The target was the chemotaxis protein CheE from Brevundimonas.

Target sequence: MSVITWVRRKSRLASLISAPGGISVGAALKAADANLAPMRQEAMAVINDRLNTLSTIRSEDGPTDARVDRVYQASSTILDAASPFDLAHVSRAAHNLCEIADSHQYGRPFDWRVVDVHVRAMSLLMSLPTDDTAARDQVLQGLYQLAHKKGIAQKA

Starting minibinder sequence: ESILEEIKSEFDFDSLESKEEAEEEFDELIKKYQENYKISEEEIERIRKRFIRRALRIINFRR

The predicted pose of the binder on its target:
């Protein structure tokens, strides 16, 4: 039961997990978990690289509109990299920053402090203990409140 | 633009299941605004790009 419905999104794992008998399910879960650890480490490296990029976009050459699009691109990459692992809170923070970047009106000033706050928040989320969901939720609520002050809907 | 924000407030992105569906829905939605506003082709493409990338983000994030 533990991951049977969960593995339906991973077609090969879903086949293995569905087998009756329980023991083959356990073996499949261990093999999948062992293969995911190096992929998780690679995802963390991608996330950290894009966080560094986000920290420097404000100082890049070029018009504000283009730099805000680069904020979107970097955030979208973080969102994708954080989606499949125990990094869901990082993915949600990146989603929030994507919404803020998409709310930017062409030719208007952009509040770059929003980017700094999200970078710090995502770095914190990555450093928190896996089982401290209350702390992670609190960080996300702070980001959602920031978006709300900017008039950005947080649904979806 | 304010047009995109109006679209975001009216349209249910959660109903979309694919990029192709998002493209079809955008083509219908933009007709309303083209009839009521003078919108350059450059502005339509900016709105289209943001609509589609938001749709794809929501579709993928939901999964």
């Amino acid at each position: 039961m533990s991951v049977i419905t969960w593995v339906r999104r991973k077609s090969r794992l879903a086949s293995l997990i569905s087998a009756p008998g329980g023991i083959s399910v356990g073996a499949a879960l261990k093999a999948a978990d062992a293969n995911l650890a190096p992929m998780r480490q690679e995802a963390m490296a991608v996330i950290n690289d894009r966080l560094n990029t986000l920290s420097t976009i404000r100082s890049e050459d070029g018009p504000t509109d283009a730099r805000v699009d680069r904020v979107y691109q970097a955030s979208s990459t973080i969102l994708d990299a954080a989606s499949p692992f125990d990094l869901a809170h990082v993915s949600r923070a990146a989603h929030n920053l994507c919404e803020i970047a998409d709310s930017h009106q062409y030719g208007r000033p952009f509040d770059w402090r929003v980017v700094d706050v999200h970078v710090r928040a995502m770095s914190l989320l990555m450093s928190l203990p896996t089982d401290d969901t209350a702390a992670r939720d609190q960080v996300l609520q702070g980001l959602y409140q920031l978006a709300h002050k900017k008039g950005i809907a947080q649904k979806a | 633009e304010s047009i995109l924000e109006e679209i975001k407030s009216e349209f249910d992105f959660d109903s979309l299941e694919s990029k192709e569906e998002a493209e079809e829905e955008f083509d219908e939605l933009i007709k309303k605004y083209q009839e009521n506003y003078k919108i350059s082709e450059e502005e339509i493409e900016r709105i289209r790009k943001r609509f589609i990338r938001r749709a794809l983000r929501i579709i993928n994030f939901r999964r």

All structures and outcomes reported here were computed with a structural model, and although plausible, they have not been checked by experiment.

The first variant carried glutamine in place of Leu4, in the binder's first helix, and predicted affinity rose. Leucine had only grazed the target's Asp102, whereas glutamine formed a hydrogen bond to its backbone, suggesting that an amide suited this polar spot better than a hydrocarbon. The binder's Arg50 also gained packing and a salt bridge with Asp102, while its Arg57 stopped resting against the target's Glu99. This variant became the incumbent, the design on which further swaps were made and against which they were judged.

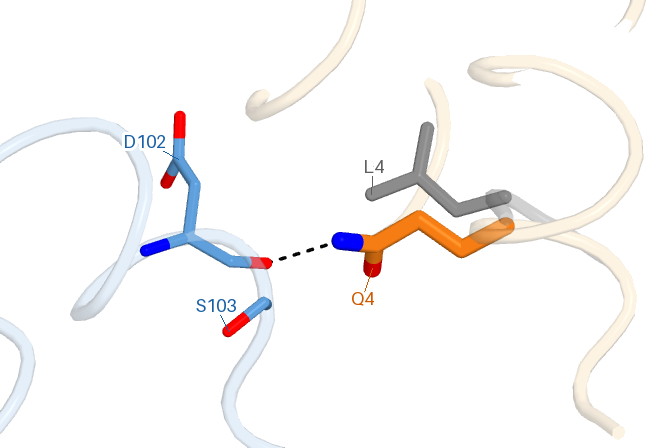
Glutamine in place of Leu4 near the target's Asp102 and Ser103, with the old side chain gray, the new one orange and target residues blue. In every panel, a dashed line is a polar contact in that particular model; the text follows the consensus of the predictions, so the two can differ.

With proline in place of Glu5 and leucine in place of Phe61, predicted affinity fell. The binder shifted, and position 5 lost its faint contact with the target's Asp102 and Ser103. Phe61, in the binder's third helix, had lain against the target's Leu79, Ser91, Arg92 and His95, but leucine reached only His95. Either the reduced packing or proline's tendency to disturb a helix could have been responsible, and neither swap was kept.

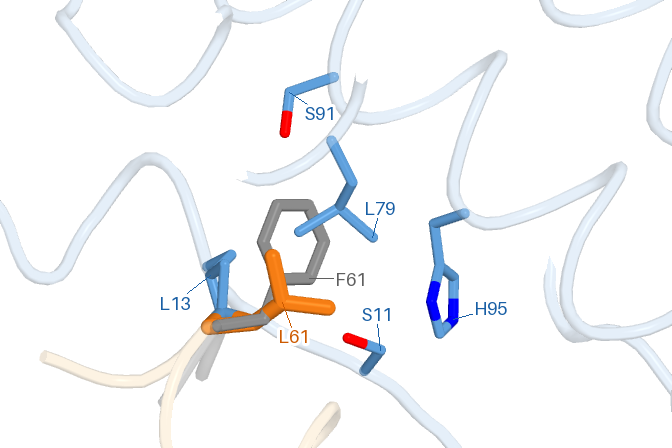
Leucine in place of Phe61 near the target's Leu79, Ser91 and His95, with the old binder superimposed on the new pose.

Tyrosine in place of Arg50, in the third helix, lowered predicted affinity sharply. Arginine had hydrogen-bonded to the target backbone at Asp102 and His104 and paired with the charge of Asp102. The variant could not be placed reliably on the target, so its contacts were unknown. A rigid, neutral ring was probably a poor substitute for a flexible, positively charged hydrogen-bond donor, and the incumbent stood.

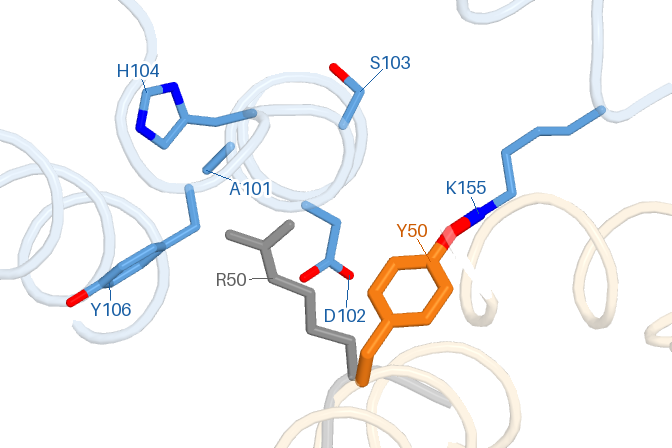
Tyrosine in place of Arg50, shown with the target's Asp102, His104 and Tyr106.

The next variant combined lysine in place of Arg46 with alanine in place of Arg54, and predicted affinity fell steeply. In the incumbent, these third-helix arginines had respectively leaned on the target's Tyr106 and formed a salt bridge with its Glu99. No dependable binding arrangement emerged, and the pair was discarded. Lysine preserved a charge while alanine removed one, making position 54 the likelier cause, although the swaps were not tested separately.

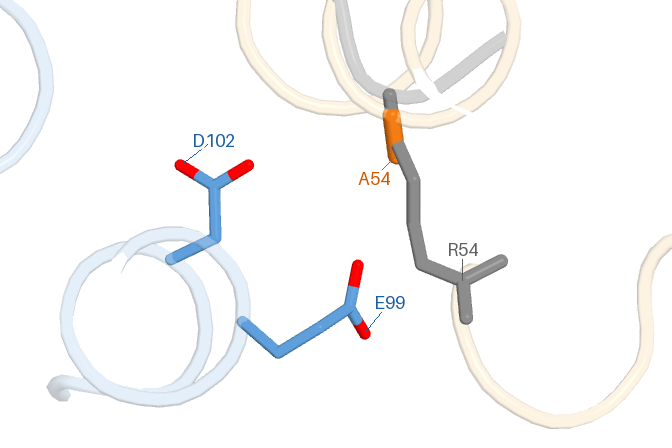
Alanine in place of Arg54, overlaid on the incumbent's pose beside the target's Glu99 and Asp102.

Glutamine in place of Asp14, together with leucine in place of Arg50, also brought a large fall in predicted affinity. Position 14, in a binder loop, had no stable target contact before or after. Leucine could not make arginine's hydrogen bonds to the target backbone and settled against Gln105 and Tyr106 of the target as the binder moved. The binder's Gln4, Arg46 and Lys49 lost their respective contacts with the target's Asp102, Tyr106 and Asp69. New interactions, including a salt bridge from binder Glu5 to target Arg108, apparently failed to compensate, and the variant was dropped.

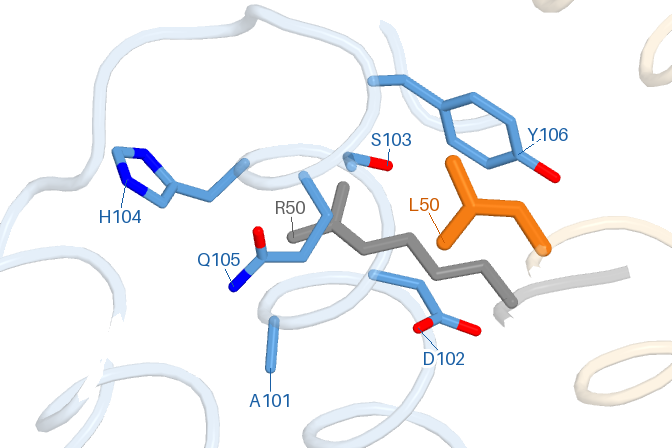
Leucine in place of Arg50 beside the target segment from Ala101 to Tyr106.

Predicted affinity was essentially unchanged by glutamate in place of Lys49 and lysine in place of Arg50. Lys50 retained the hydrogen bonds to the target backbone at Asp102 and His104, though not the salt bridge with Asp102. Glu49 put a negative charge near the target's Asp69, where there had been an attractive pairing. The contacts did not explain why this carried no evident cost. The incumbent was retained.

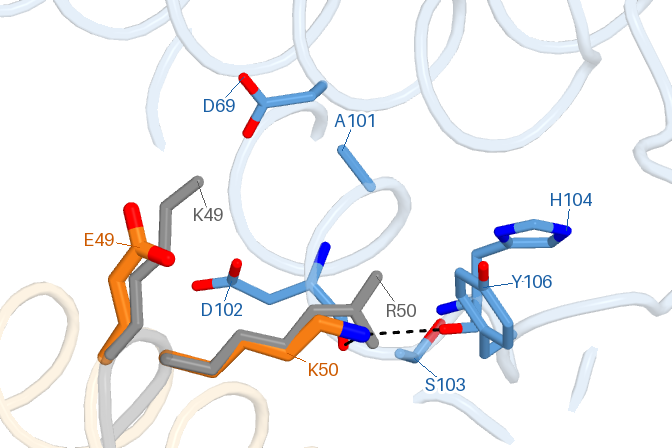
Glutamate in place of Lys49 and lysine in place of Arg50, with the target's Asp69, Asp102 and His104.

When tyrosine in place of Lys49 accompanied lysine in place of Arg50, predicted affinity rose. Tyr49 exchanged the salt bridge to the target's Asp69 for hydrogen bonds to both Asp69 and Gln73, while Lys50 again held the target backbone. This variant differed from the preceding one only at position 49, so tyrosine was favored over glutamate there, plausibly because its hydroxyl could donate and accept hydrogen bonds without charge repulsion. Both swaps passed into the new incumbent.

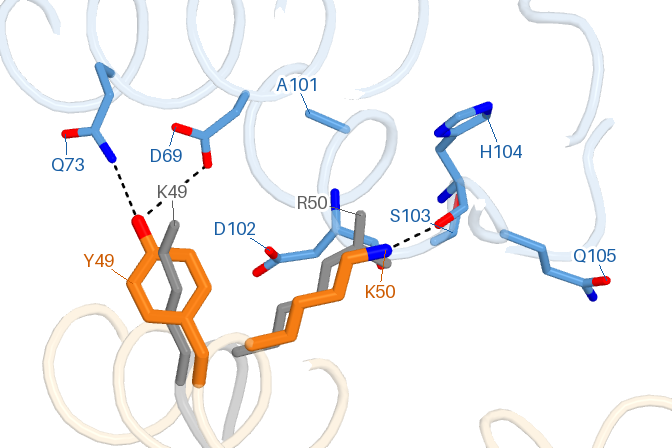
Tyrosine in place of Lys49 and lysine in place of Arg50, with the target's Asp69, Gln73, Asp102 and His104.

Serine in place of Arg54 and alanine in place of Phe61 sent predicted affinity far below the incumbent's. The swaps removed both the charge that had paired with the target's Glu99 and the ring that had covered its patch around Leu79 and His95. Such short side chains presumably could fill neither role, but the modelled complex was too uncertain to show this. Neither was adopted.

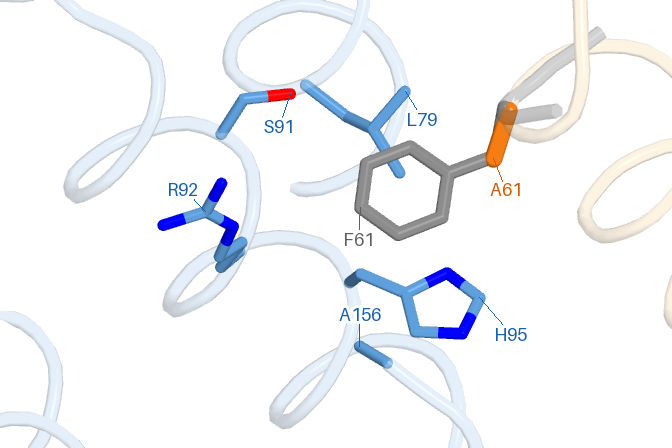
Alanine in place of Phe61, overlaid on the incumbent's pose near the target's Leu79, Ser91, Arg92 and His95.

A variant with asparagine in place of Arg53 and tryptophan in place of Arg57 showed a steep fall in predicted affinity. Both third-helix arginines had lain against the target's Tyr72 and formed salt bridges with its Asp102. Arg53 had also paired with the target's Asp69, and Arg57 with its Glu99, besides hydrogen-bonding to Tyr72 and His95. The variant found no trustworthy placement and was rejected, its neutral side chains probably being ill suited to this acidic surface.

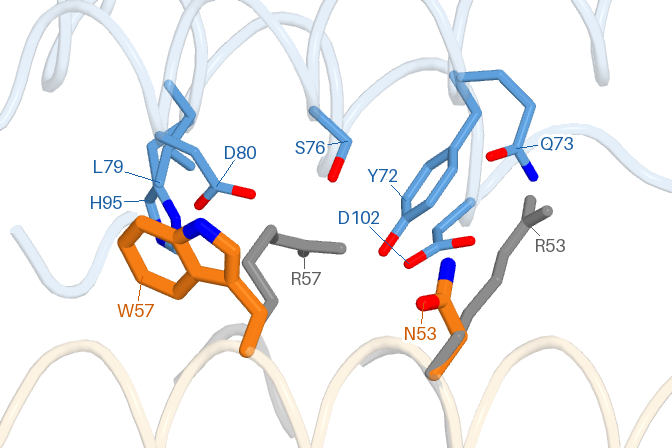
Asparagine in place of Arg53 and tryptophan in place of Arg57, overlaid on the incumbent's pose near the target's Tyr72, Leu79, His95 and Asp102.

Lysine in place of Arg46 was then paired with tyrosine in place of Phe61, and predicted affinity fell. Lys46 still met the target's Tyr106. Tyr61 stayed against the target's Leu79, Arg92 and His95 but lost Ser91, and the binder's Tyr49 lost its hydrogen bond to target Asp69. The added hydroxyl may have displaced the ring, although an effect of Lys46 could not be excluded. The incumbent remained.

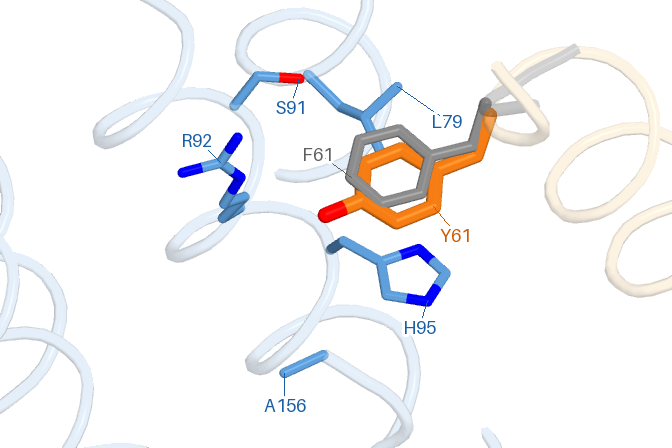
Tyrosine in place of Phe61 among the target's Leu79, Ser91, Arg92 and His95.

Alanine in place of Glu5 and glutamate in place of Arg53 lowered predicted affinity greatly. Glu5 had merely brushed the target's Ser103 and Gln105, whereas Arg53 had bridged its Asp69 and Asp102. Reversing the charge between these carboxylates was the more probable cause, though there was no reliable bound structure in which to confirm repulsion. Both swaps were set aside.

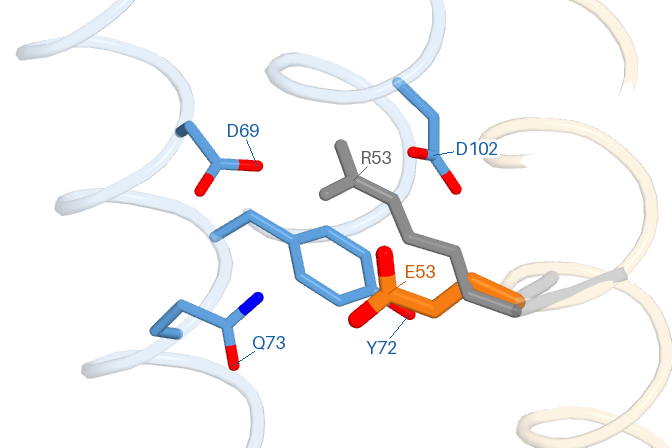
Glutamate in place of Arg53, overlaid on the incumbent's pose with the target's Asp69, Tyr72, Gln73 and Asp102.

With tryptophan in place of Asp14 and arginine in place of Lys50, predicted affinity declined. In this incumbent, Asp14 had formed a salt bridge with the target's Lys155, which tryptophan replaced with packing. Arg50 made the same backbone hydrogen bonds as lysine, but the binder's Tyr49 no longer bonded to target Asp69. Either lost polar contact might have mattered, so the variant's rejection did not establish that lysine was better than arginine.

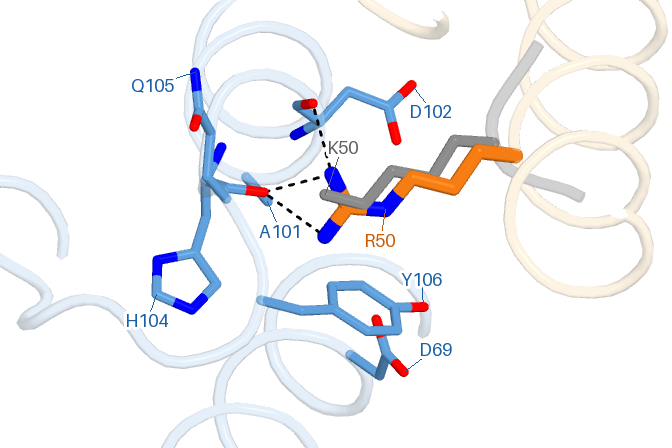
Arginine in place of Lys50 near the target's Asp69, Asp102 and His104.

Threonine in place of Ser2, in the binder's N-terminal loop, left predicted affinity about level. Serine had hydrogen-bonded to the target's Gln105, and threonine, with its extra methyl group, rested against that residue instead. The two contacts appeared to be of similar value, and serine stayed.

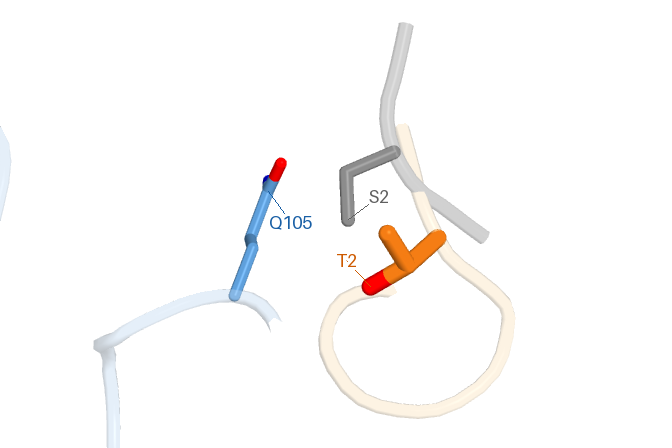
Threonine in place of Ser2 beside the target's Gln105.

Asparagine in place of Arg54 and methionine in place of Ile58, both in the third helix, produced a large fall in predicted affinity. Ile58 had been only marginally in contact with the target's His95, while the short, neutral asparagine could not reproduce the salt bridge to its Glu99. The binder's position became uncertain, and the variant was not kept. Suspicion again fell on the loss of Arg54, without clearing methionine.

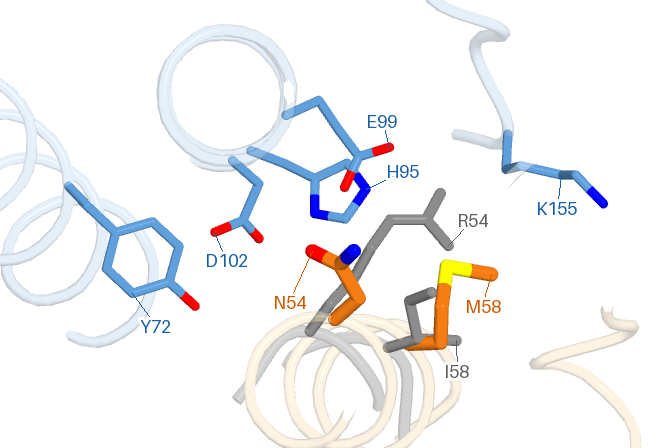
Asparagine in place of Arg54 and methionine in place of Ile58, overlaid on the incumbent's pose near the target's His95, Glu99 and Asp102.

For isoleucine in place of Arg46 with histidine in place of Arg53, predicted affinity dropped sharply. No convincing complex was obtained, and the incumbent held. Histidine, shorter than arginine and mostly uncharged at neutral pH, was unlikely to span the target's Asp69 and Asp102. The branched isoleucine might also have fitted less well against the target's Tyr106.

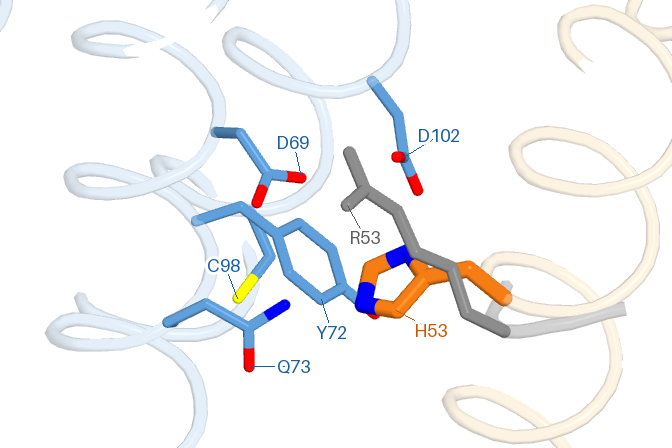
Histidine in place of Arg53, overlaid on the incumbent's pose near the target's Asp69, Tyr72 and Asp102.

Methionine in place of both Arg46 and Arg54 likewise caused predicted affinity to fall a long way. The arginines had contacted the target's Tyr106 and Glu99, respectively, and the model could not settle where the variant sat. Methionine offered length and flexibility without charge, suggesting that reach alone was insufficient at one or both positions. The arginines were retained.

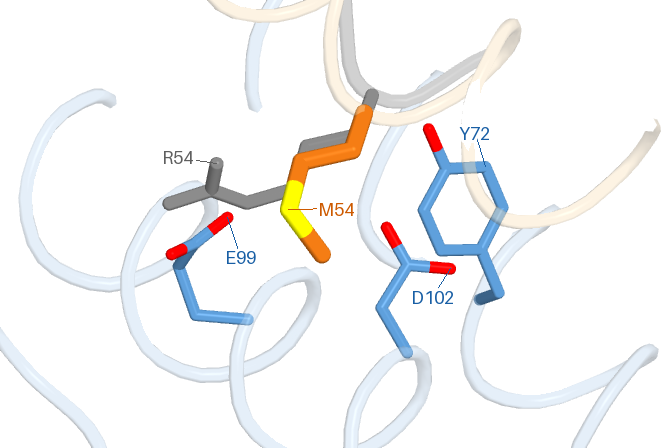
Methionine in place of Arg54, overlaid on the incumbent's pose with the target's Tyr72, Glu99 and Asp102.

Another variant joined lysine in place of Arg46 to methionine in place of Phe61, and its predicted affinity fell. Lys46 kept the contact with the target's Tyr106, which the binder's Lys50 now also touched. Met61 reached the target's Leu79 and His95 but not Ser91 or Arg92. Elsewhere, binder Tyr49 lost its bond to target Asp69, and binder Arg57 its packing against His95. A flexible chain seemed to cover this patch less well than a flat ring, though Lys46 may have contributed, and neither swap was carried forward.

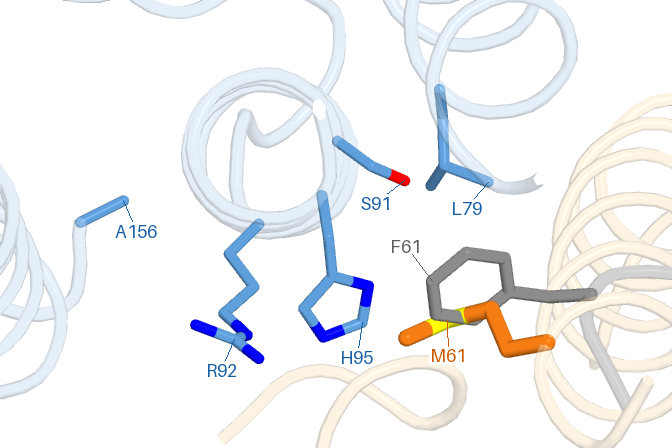
Methionine in place of Phe61 among the target's Leu79, Ser91, Arg92 and His95.

Methionine in place of Glu6, in the first helix, and glycine in place of Ala55, in the third, raised predicted affinity. Neither position had a persistent target contact before or after, so the contacts offered no explanation, and neither swap could be credited alone. Both entered the incumbent.

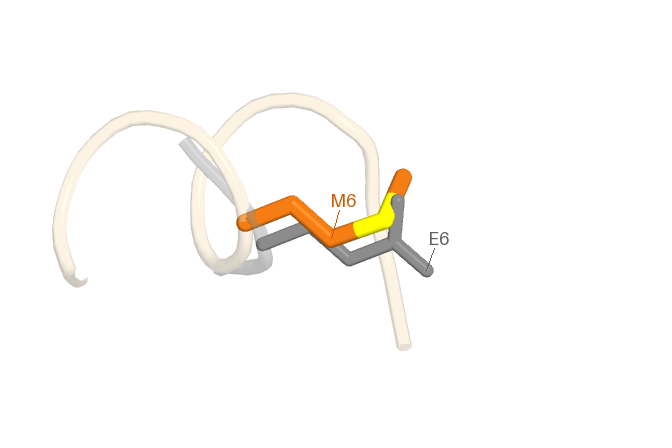
Methionine in place of Glu6, with no target residue near enough to be drawn.

That variant was the best overall. It differed from the start in carrying Gln4, Met6, Tyr49, Lys50 and Gly55, its interface was modelled with confidence, and its predicted affinity was far higher.

Final minibinder sequence: ESIQEMIKSEFDFDSLESKEEAEEEFDELIKKYQENYKISEEEIERIRYKFIRRGLRIINFRR

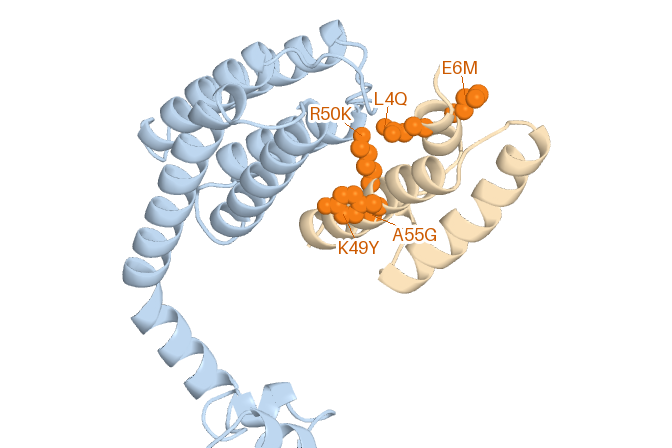
The whole final complex, with the target pale blue, the binder pale orange and side chains that differ from the start as orange spheres.

Taken together, the predictions favored a binder whose third helix presented long, positively charged side chains to an acidic face of CheE: Arg53 to the target's Asp69 and Asp102, Arg54 to its Glu99, and Arg57 to its Glu99 and Asp102. Binder position 50 suited lysine or arginine, both able to hydrogen-bond to the target backbone at Asp102 and His104. Around this core, the favored residues were phenylalanine at 61 for the target's Leu79 and His95 patch, tyrosine at 49 for its Asp69 and Gln73, and glutamine at 4 for its Asp102 backbone. Arg46 remained against the target's Tyr106, although its own importance was never isolated.

The predictions argued against tyrosine or leucine at binder position 50, against neutral or acidic replacements for the arginines at 53, 54 and 57, and against shrinking, opening or hydroxylating the ring at 61. Apart from tyrosine at 50, these cautions rested on paired swaps, so they supported the overall pattern more firmly than the need for any one residue.